The target is a TfoX/Sxy family protein from a Flavobacteriales bacterium: MAERLRHGARSLFEQRIAEALKAQGAKPEHKKMFGGVAFMVHGNMSVGITNKGDFMVRFDGSRHAEISKWPGAKPMTFGKGDMKGFLFVDADAVESPKALEKWVTLSLALIRTLPKKTAAKSATKKPAAKAAKGAPSKKK

The starting design is a 63-residue minibinder: SFEELKKSIKEMMKQNQGLKSDKDIEVYRLKDGRIRVIVYKDGKPTVFIFKRSLLEMLVSSYQ

Computed backbone of the complex, before any changes:
Amino acid sequence: MAERLRHGARSLFEQRIAEALKAQGAKPEHKKMFGGVAFMVHGNMSVGITNKGDFMVRFDGSRHAEISKWPGAKPMTFGKGDMKGFLFVDADAVESPKALEKWVTLSLALIRTLPKKTAAKSATKKPAAKAAKGAPSKKK
Amino acid sequence: SFEELKKSIKEMMKQNQGLKSDKDIEVYRLKDGRIRVIVYKDGKPTVFIFKRSLLEMLVSSYQ
């Protein structure tokens, strides 16, 4: 019962984030990962939800000190080390659509500078172009 | 496999922390399932402790 209710609440939060990304012209792919969700944009992780329901944001690491001061930001610290260009954000701080939009905009500003990654690259299979080389490539 | 995960962890941490070599990174599996990563910078260690599921999510962002 509690697990099922938590799953539903996670799904609602997941939907809010997807809509915020779409409102800014992104086409997110939801990647389920070990109790959490990563939102992939052009094959790059942008934002996410951890297995405990925390919001996670990836952004330009050169701005880490500046963005760490934004309301609701918490360091993504693991033991004694900090991950540059990642932050947790309090769920309360992203409950409003406008606040969520601000964090999503920040993340997309980084993601749009990154090379696109297509699903076809994760193995040896590509969506295009390896027209090539003879035999049906059961490579590897 | 854990060896492939370990390689991916090292690649991610090298990029994230600005490290020069895989020799600057040690990865250990703890008995409770958490992952300890030790990075060396100018000979000084910094110890990261990750829950496995979150670390795997972070690694995925670099692949």
């Amino acid at each position: 019962m509690a697990e099922r209710l938590r799953h539903g609440a996670r799904s609602l939060f997941e939907q809010r984030i997807a809509e915020a990304l779409k409102a800014q012209g992104a086409k997110p792919e939801h990647k389920k990962m070990f109790g959490g969700v990563a939102f992939m944009v052009h094959g790059n992780m942008s934002v996410g939800i951890t297995n405990k329901g925390d919001f996670m944001v990836r952004f330009d690491g050169s701005r880490h000190a500046e963005i760490s001061k934004w309301p609701g930001a918490k360091p993504m610290t693991f033991g004694k080390g900090d991950m540059k260009g990642f932050l947790f954000v309090d769920a309360d701080a992203v409950e409003s659509p406008k606040a969520l939009e601000k964090w999503v905009t920040l993340s997309l500003a980084l993601i749009r500078t990154l090379p696109k990654k297509t699903a076809a690259k994760s193995a040896t299979k590509k969506p295009a172009a390896k027209a090539a080389k003879g035999a049906p490539s059961k490579k590897k | 496999s854990f060896e492939e995960l370990k390689k991916s962890i090292k690649e991610m941490m090298k990029q994230n922390q600005g490290l020069k070599s895989d020799k600057d990174i040690e990865v250990y599996r703890l008995k409770d399932g958490r992952i300890r990563v030790i990075v060396y910078k100018d000979g000084k260690p910094t110890v990261f402790i990750f829950k496995r599921s979150l670390l795997e999510m972070l690694v995925s962002s670099y692949q």

The site combines an exposed loop backbone with a hydrophobic surface. Binder strand 3 pairs with the loop through backbone hydrogen bonds to target F78 and K80, while helix 1 meets target D82, M83 and K84. Helix 2 lies across the target's methionines and phenylalanines, including M33, F34, M76, F78 and F86. All structures and binding effects described here are computed, not measured.

## Mutant 1: V47A, S60M

Computed binding for V47A with S60M is essentially unaltered, and the starting design remains the running best. In strand 3, A47 keeps the hydrogen bond to target K80, which uses only backbone atoms. In helix 2, M60 gains a backbone bond to target K117, while binder S61 loses contact with target M45.

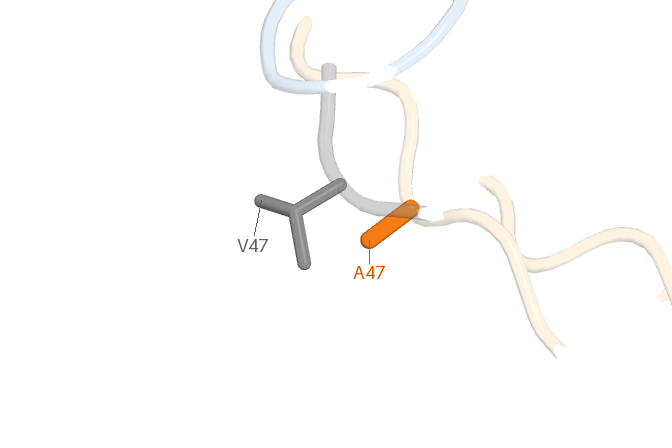
V47A, with the old side chain gray and the new one orange; target residues, blue in close-ups, are too distant to appear here. Here and below, any dashes link polar atoms that lie close in one sampled model; only those that persist from model to model count as bonds in the text.

## Mutant 2: N16E, L58I

Predicted binding strength for the N16E, L58I mutant is far lower than for the running best. In helix 1, E16 loses the asparagine's hydrogen bond to the target K84 backbone; a carboxylate cannot replace an amide as a donor. In helix 2, the β-branched I58 gains target M56 but gives up M76 and M83. Either change could be responsible.

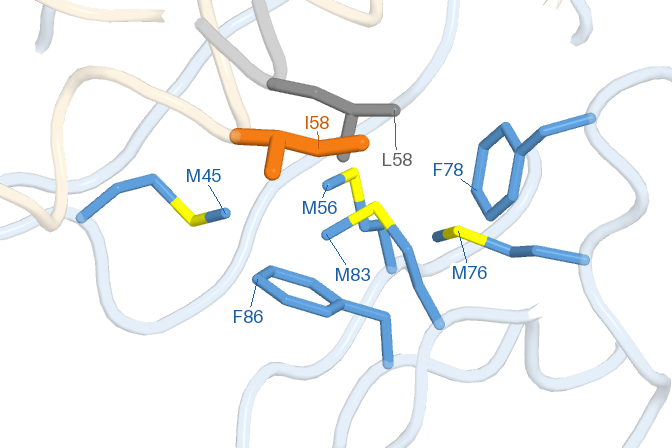
L58I among target M45, M56, M76, F78, M83 and F86.

## Mutant 3: R34K, E56L, S61L

Modelling places R34K, E56L and S61L together above the running best, and all three are carried forward. In helix 2, L61 rests against target M45 and F86, a plausible gain from putting leucine beside nonpolar groups. Its backbone bond switches from target R58 to K117. Binder L56 loses the glutamate's contact with target F34, and position 34 in binder strand 2 has no lasting contact before or after.

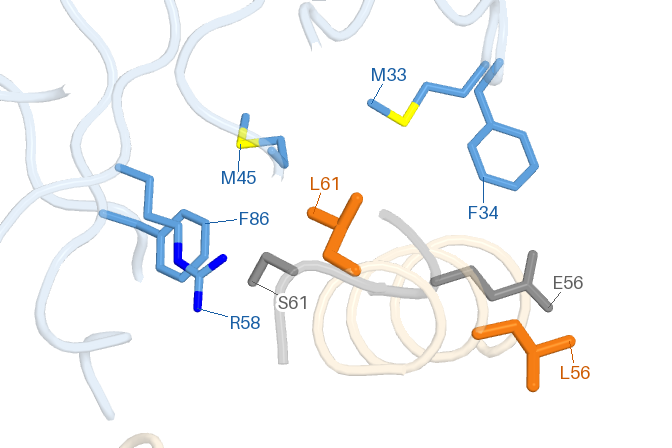
S61L and E56L with target M33, F34, M45, R58 and F86.

## Mutant 4: F50R, L54F

F50R with L54F is computed to bind far more weakly and is dropped. In the running best, F50 in strand 3 contacts target F78 and M83, and L54 in helix 2 also meets that F78. The mutant has no reliable modelled placement, but a charge in this hydrophobic cluster is probably costly, and a larger neighbour may crowd it.

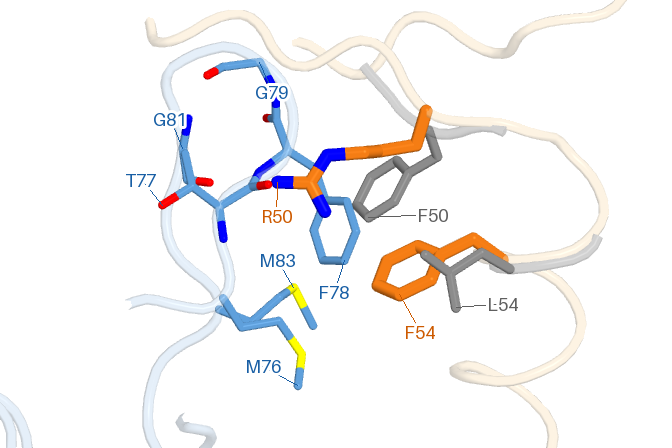
F50R and L54F overlaid on the earlier pose, near target M76, F78 and M83.

## Mutant 5: N16A, F50L

Predicted affinity with N16A and F50L falls far below that of the running best. Alanine lacks the amide that bonds to the target K84 backbone, and leucine offers target F78 and M83 less surface than phenylalanine. Both explanations rest on the old contacts, since the mutant's binding geometry is uncertain.

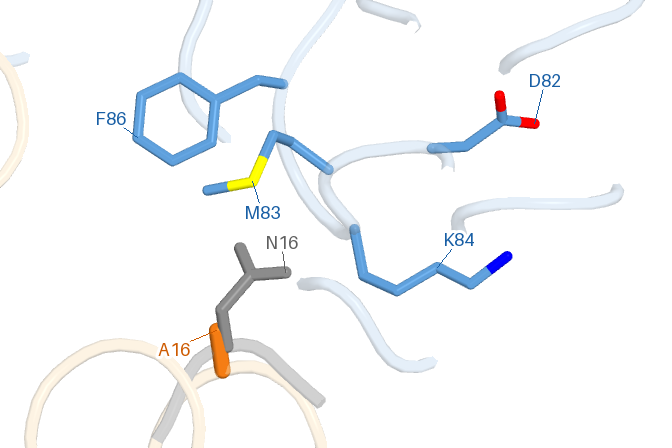
N16A overlaid on the earlier pose, near target D82, M83, K84 and F86.

## Mutant 6: I49L, S60Q

The prediction puts I49L with S60Q above the running best, and both are kept. In strand 3, L49 preserves the backbone bond to target F78 but no longer lies against G79. In helix 2, Q60 grazes target K117, and its neighbour L61 gains target M33. These small changes do not clearly explain the improvement.

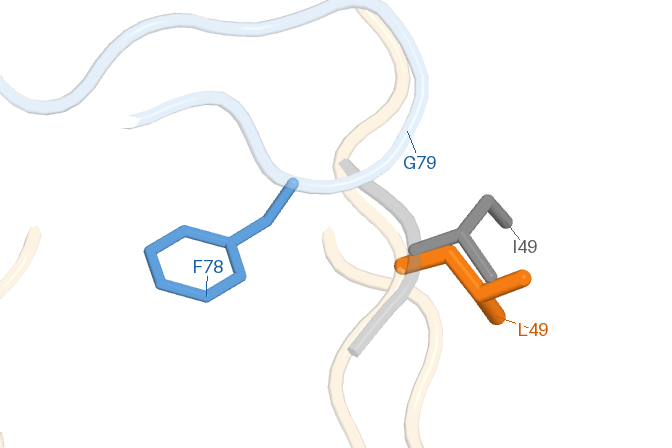
I49L beside target F78 and G79.

## Mutant 7: L49I, F50Y

Weaker binding is computed for L49I with F50Y, so neither is kept. The restored I49 retains its backbone bond, but Y50 trades target F78 for T77. The binder shifts, and its L54 loses target F34 and F78. The added hydroxyl may suit this nonpolar cluster poorly, although the reversion could also contribute.

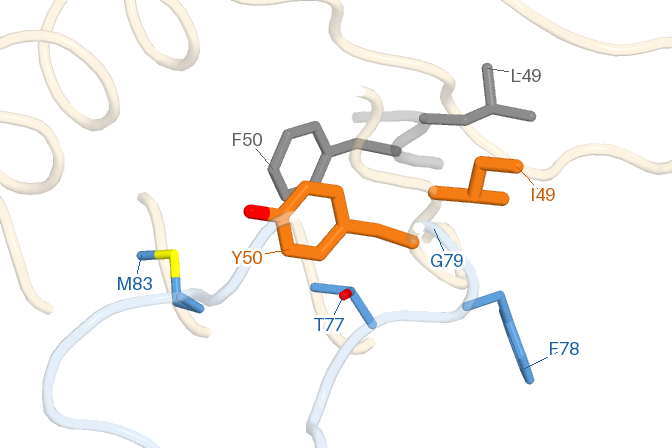
L49I and F50Y with target T77, F78, G79 and M83.

## Mutant 8: V47L, F48N

Modelled binding strength with V47L and F48N is far lower than for the running best. No dependable complex emerges. The original F48 ring in strand 3 lies against target G81 and D82, a broad contact that a small, polar asparagine probably cannot reproduce.

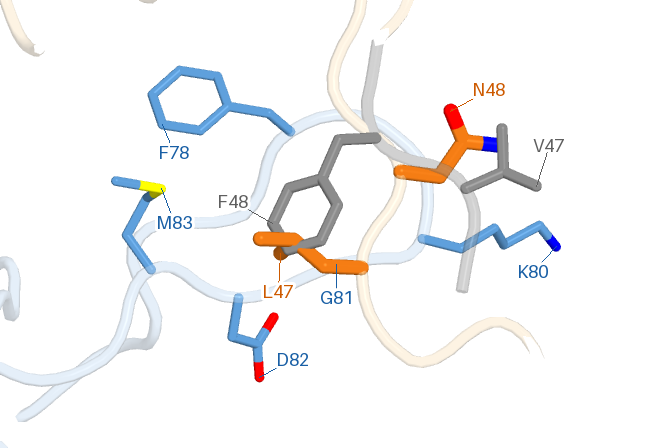
V47L and F48N overlaid on the earlier pose, near target K80, G81, D82 and M83.

## Mutant 9: V47L, L54M, Q60W

Computation ranks V47L, L54M and Q60W far below the running best. Binder L47 keeps its backbone bond, and W60 reaches target M40 and bonds to K117. However, M54 holds only target F78, and binder positions 54 and 58 both lose target F34. That loss may matter, though it does not obviously explain so large a decline.

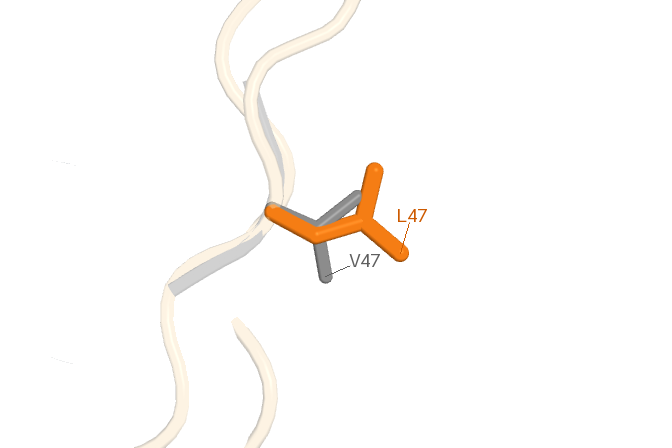
V47L, with no target residue near enough to draw.

## Mutant 10: N16H, F48P

N16H with F48P gives much weaker computed binding and is discarded. The mutant cannot be placed with confidence. Proline removes the ring that covers target G81 and D82 and probably distorts strand 3, while histidine may not reproduce the bond to target K84.

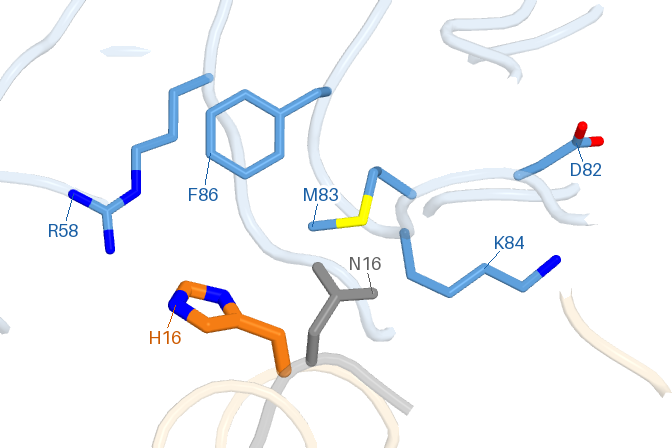
N16H overlaid on the earlier pose, near target R58, D82, M83, K84 and F86.

## Mutant 11: M13F, N16Q, R29E

Expected affinity with M13F, N16Q and R29E is far lower than for the running best. Binder F13 and Q16 still touch target M83, and the bond to target K84 survives; position 29 in strand 1 still makes no stable contact. Yet the binder moves, separating its Q17 from target D82 and its F50 from target F78. The larger helix 1 side chains may force this displacement.

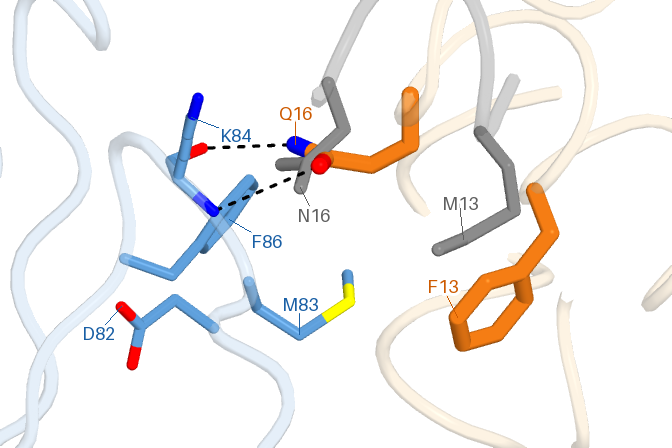
N16Q and M13F with target D82, M83, K84 and F86.

## Mutant 12: T46D, F48M, Y62G

Modelling places T46D, F48M and Y62G far below the running best. Binder T46 only brushes the target loop, so the likelier cost is the removal of two rings: F48 from target G81 and D82, and Y62, in helix 2, from target F86. The new contacts are too uncertain to interpret.

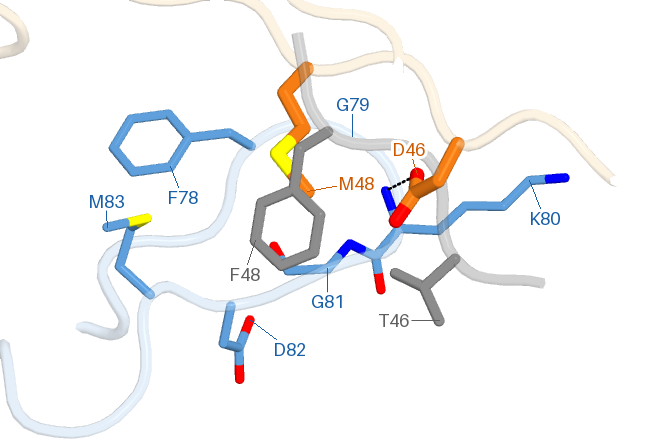
F48M and T46D beside the target loop from F78 to M83.

## Mutant 13: V47E, L58F

Tighter binding is computed for V47E with L58F, which becomes the running best. Where binder L58 touches target F34 and F78, F58 spans target M76, F78, M83 and F86. Aromatic rings pack well against methionine sulfur and other rings, making this the likelier source of the gain, though it is not tested alone. Binder E47 keeps the backbone bond to target K80, and binder F48 gains target M83.

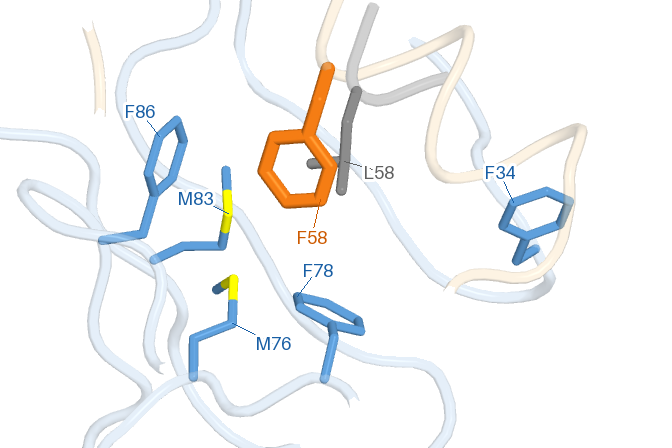
L58F among target F34, M76, F78, M83 and F86.

## Mutant 14: Q17T, L49F, Q63I

Predicted binding strength with Q17T, L49F and Q63I is far lower than for the running best. With no trustworthy structure, the reasons are tentative. Threonine may be too short to bond from helix 1 to the target D82 backbone, and a ring at 49 may disturb pairing with target F78. The binder's terminal Q63 has little contact to lose.

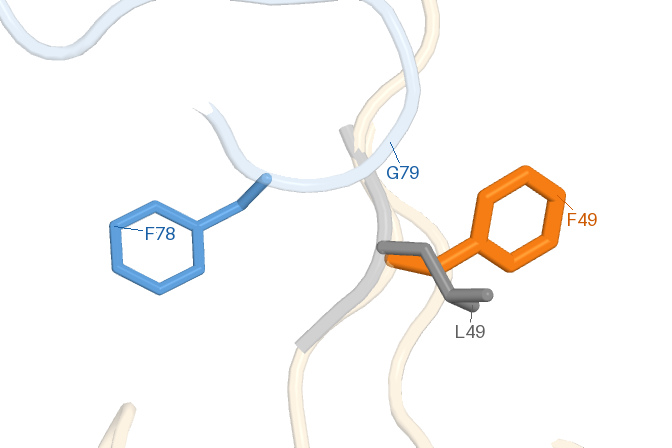
L49F overlaid on the earlier pose, near target F78 and G79.

## Mutant 15: N16V, L49E

The prediction ranks N16V with L49E below the running best. Binder V16 retains target M83 but loses the bond to K84, a plausible cost of removing the amide. Binder E49 still pairs with target F78. Farther away, binder L61 loses target R58 and F86.

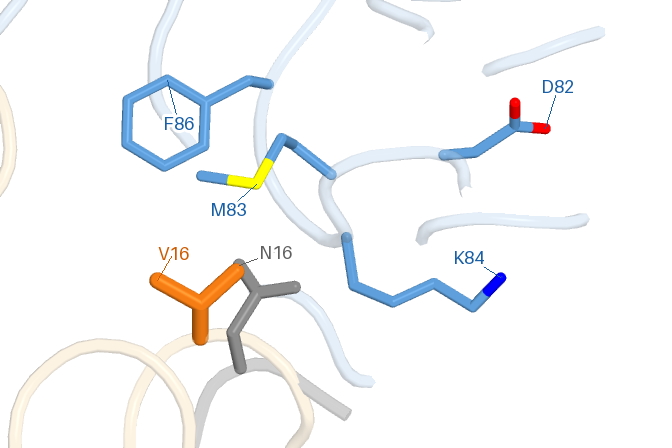
N16V with target D82, M83, K84 and F86.

## Mutant 16: M13A, F58W

Computed binding for M13A with F58W is much weaker, and neither is kept. The modelling settles on no convincing arrangement. Alanine probably cannot reach target M83 as methionine does, and tryptophan may overfill the space between target M76, F78, M83 and F86.

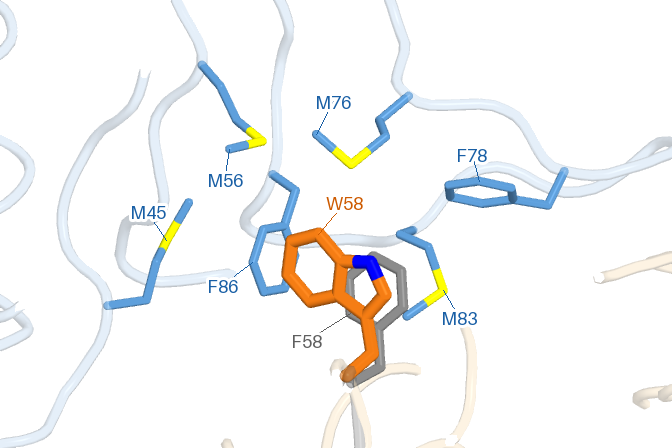
F58W overlaid on the earlier pose, among target M45, M56, M76, F78, M83 and F86.

## Mutant 17: F50W, Y62H

Modelled affinity with F50W and Y62H is far lower than for the running best. Binder H62 keeps target F86, while W50 bonds to the target M76 backbone but leaves F78. The binder shifts, and its L54 and F58 also lose target F78. One new hydrogen bond apparently cannot make up for that packing.

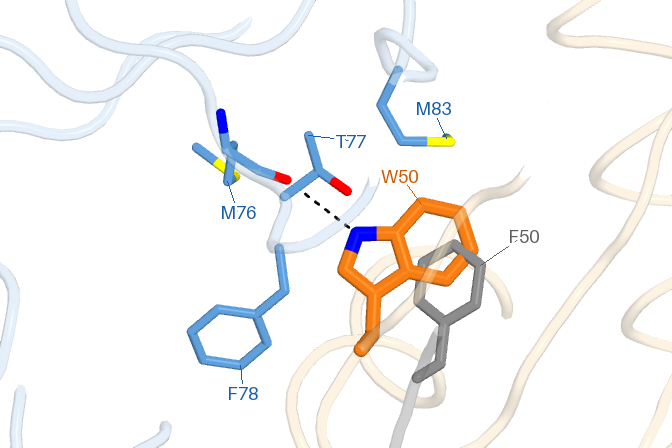
F50W with target M76, T77, F78 and M83.

## What the target favors

The overall best is mutant 13, predicted to bind far better than the start, with a confidently modelled interface. It carries R34K, V47E, I49L, E56L, L58F, S60Q and S61L.

Its sequence is: SFEELKKSIKEMMKQNQGLKSDKDIEVYRLKDGKIRVIVYKDGKPTEFLFKRSLLLMFVQLYQ

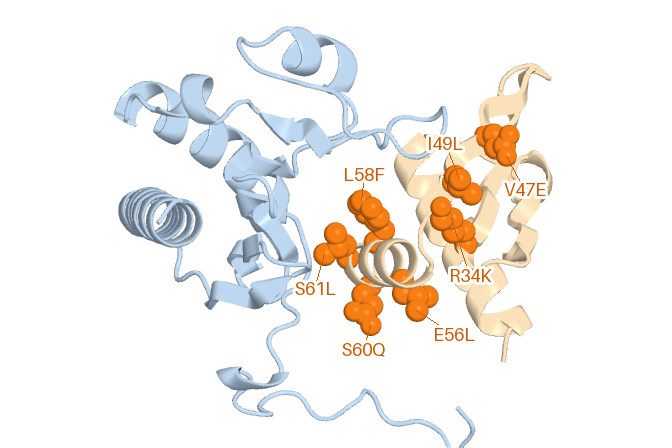
The final complex, with the target pale blue, the binder pale orange and side chains that differ from the start as orange spheres.

The predictions favor a closely fitted hydrophobic cluster around target F78, M83 and F86. The binder supplies phenylalanines at 48, 50 and 58, leucines at 54 and 61, methionine at 13 and tyrosine at 62, with its M57 covering target M33 and F34. They also favor the amides of binder N16 and Q17, which bond to the target loop's backbone. Binder positions 47 and 49 pair with that loop through their own backbones and keep those bonds with several side chains.

Because every mutant combines mutations, advice on single positions is inferred. With that limit, the predictions argue against replacing F48 or F50, removing the helix 1 amides, or resizing M13. At 58 they favor phenylalanine over both smaller aliphatic residues and tryptophan. Added bulk is best avoided where it displaces the binder's side chains from target F78.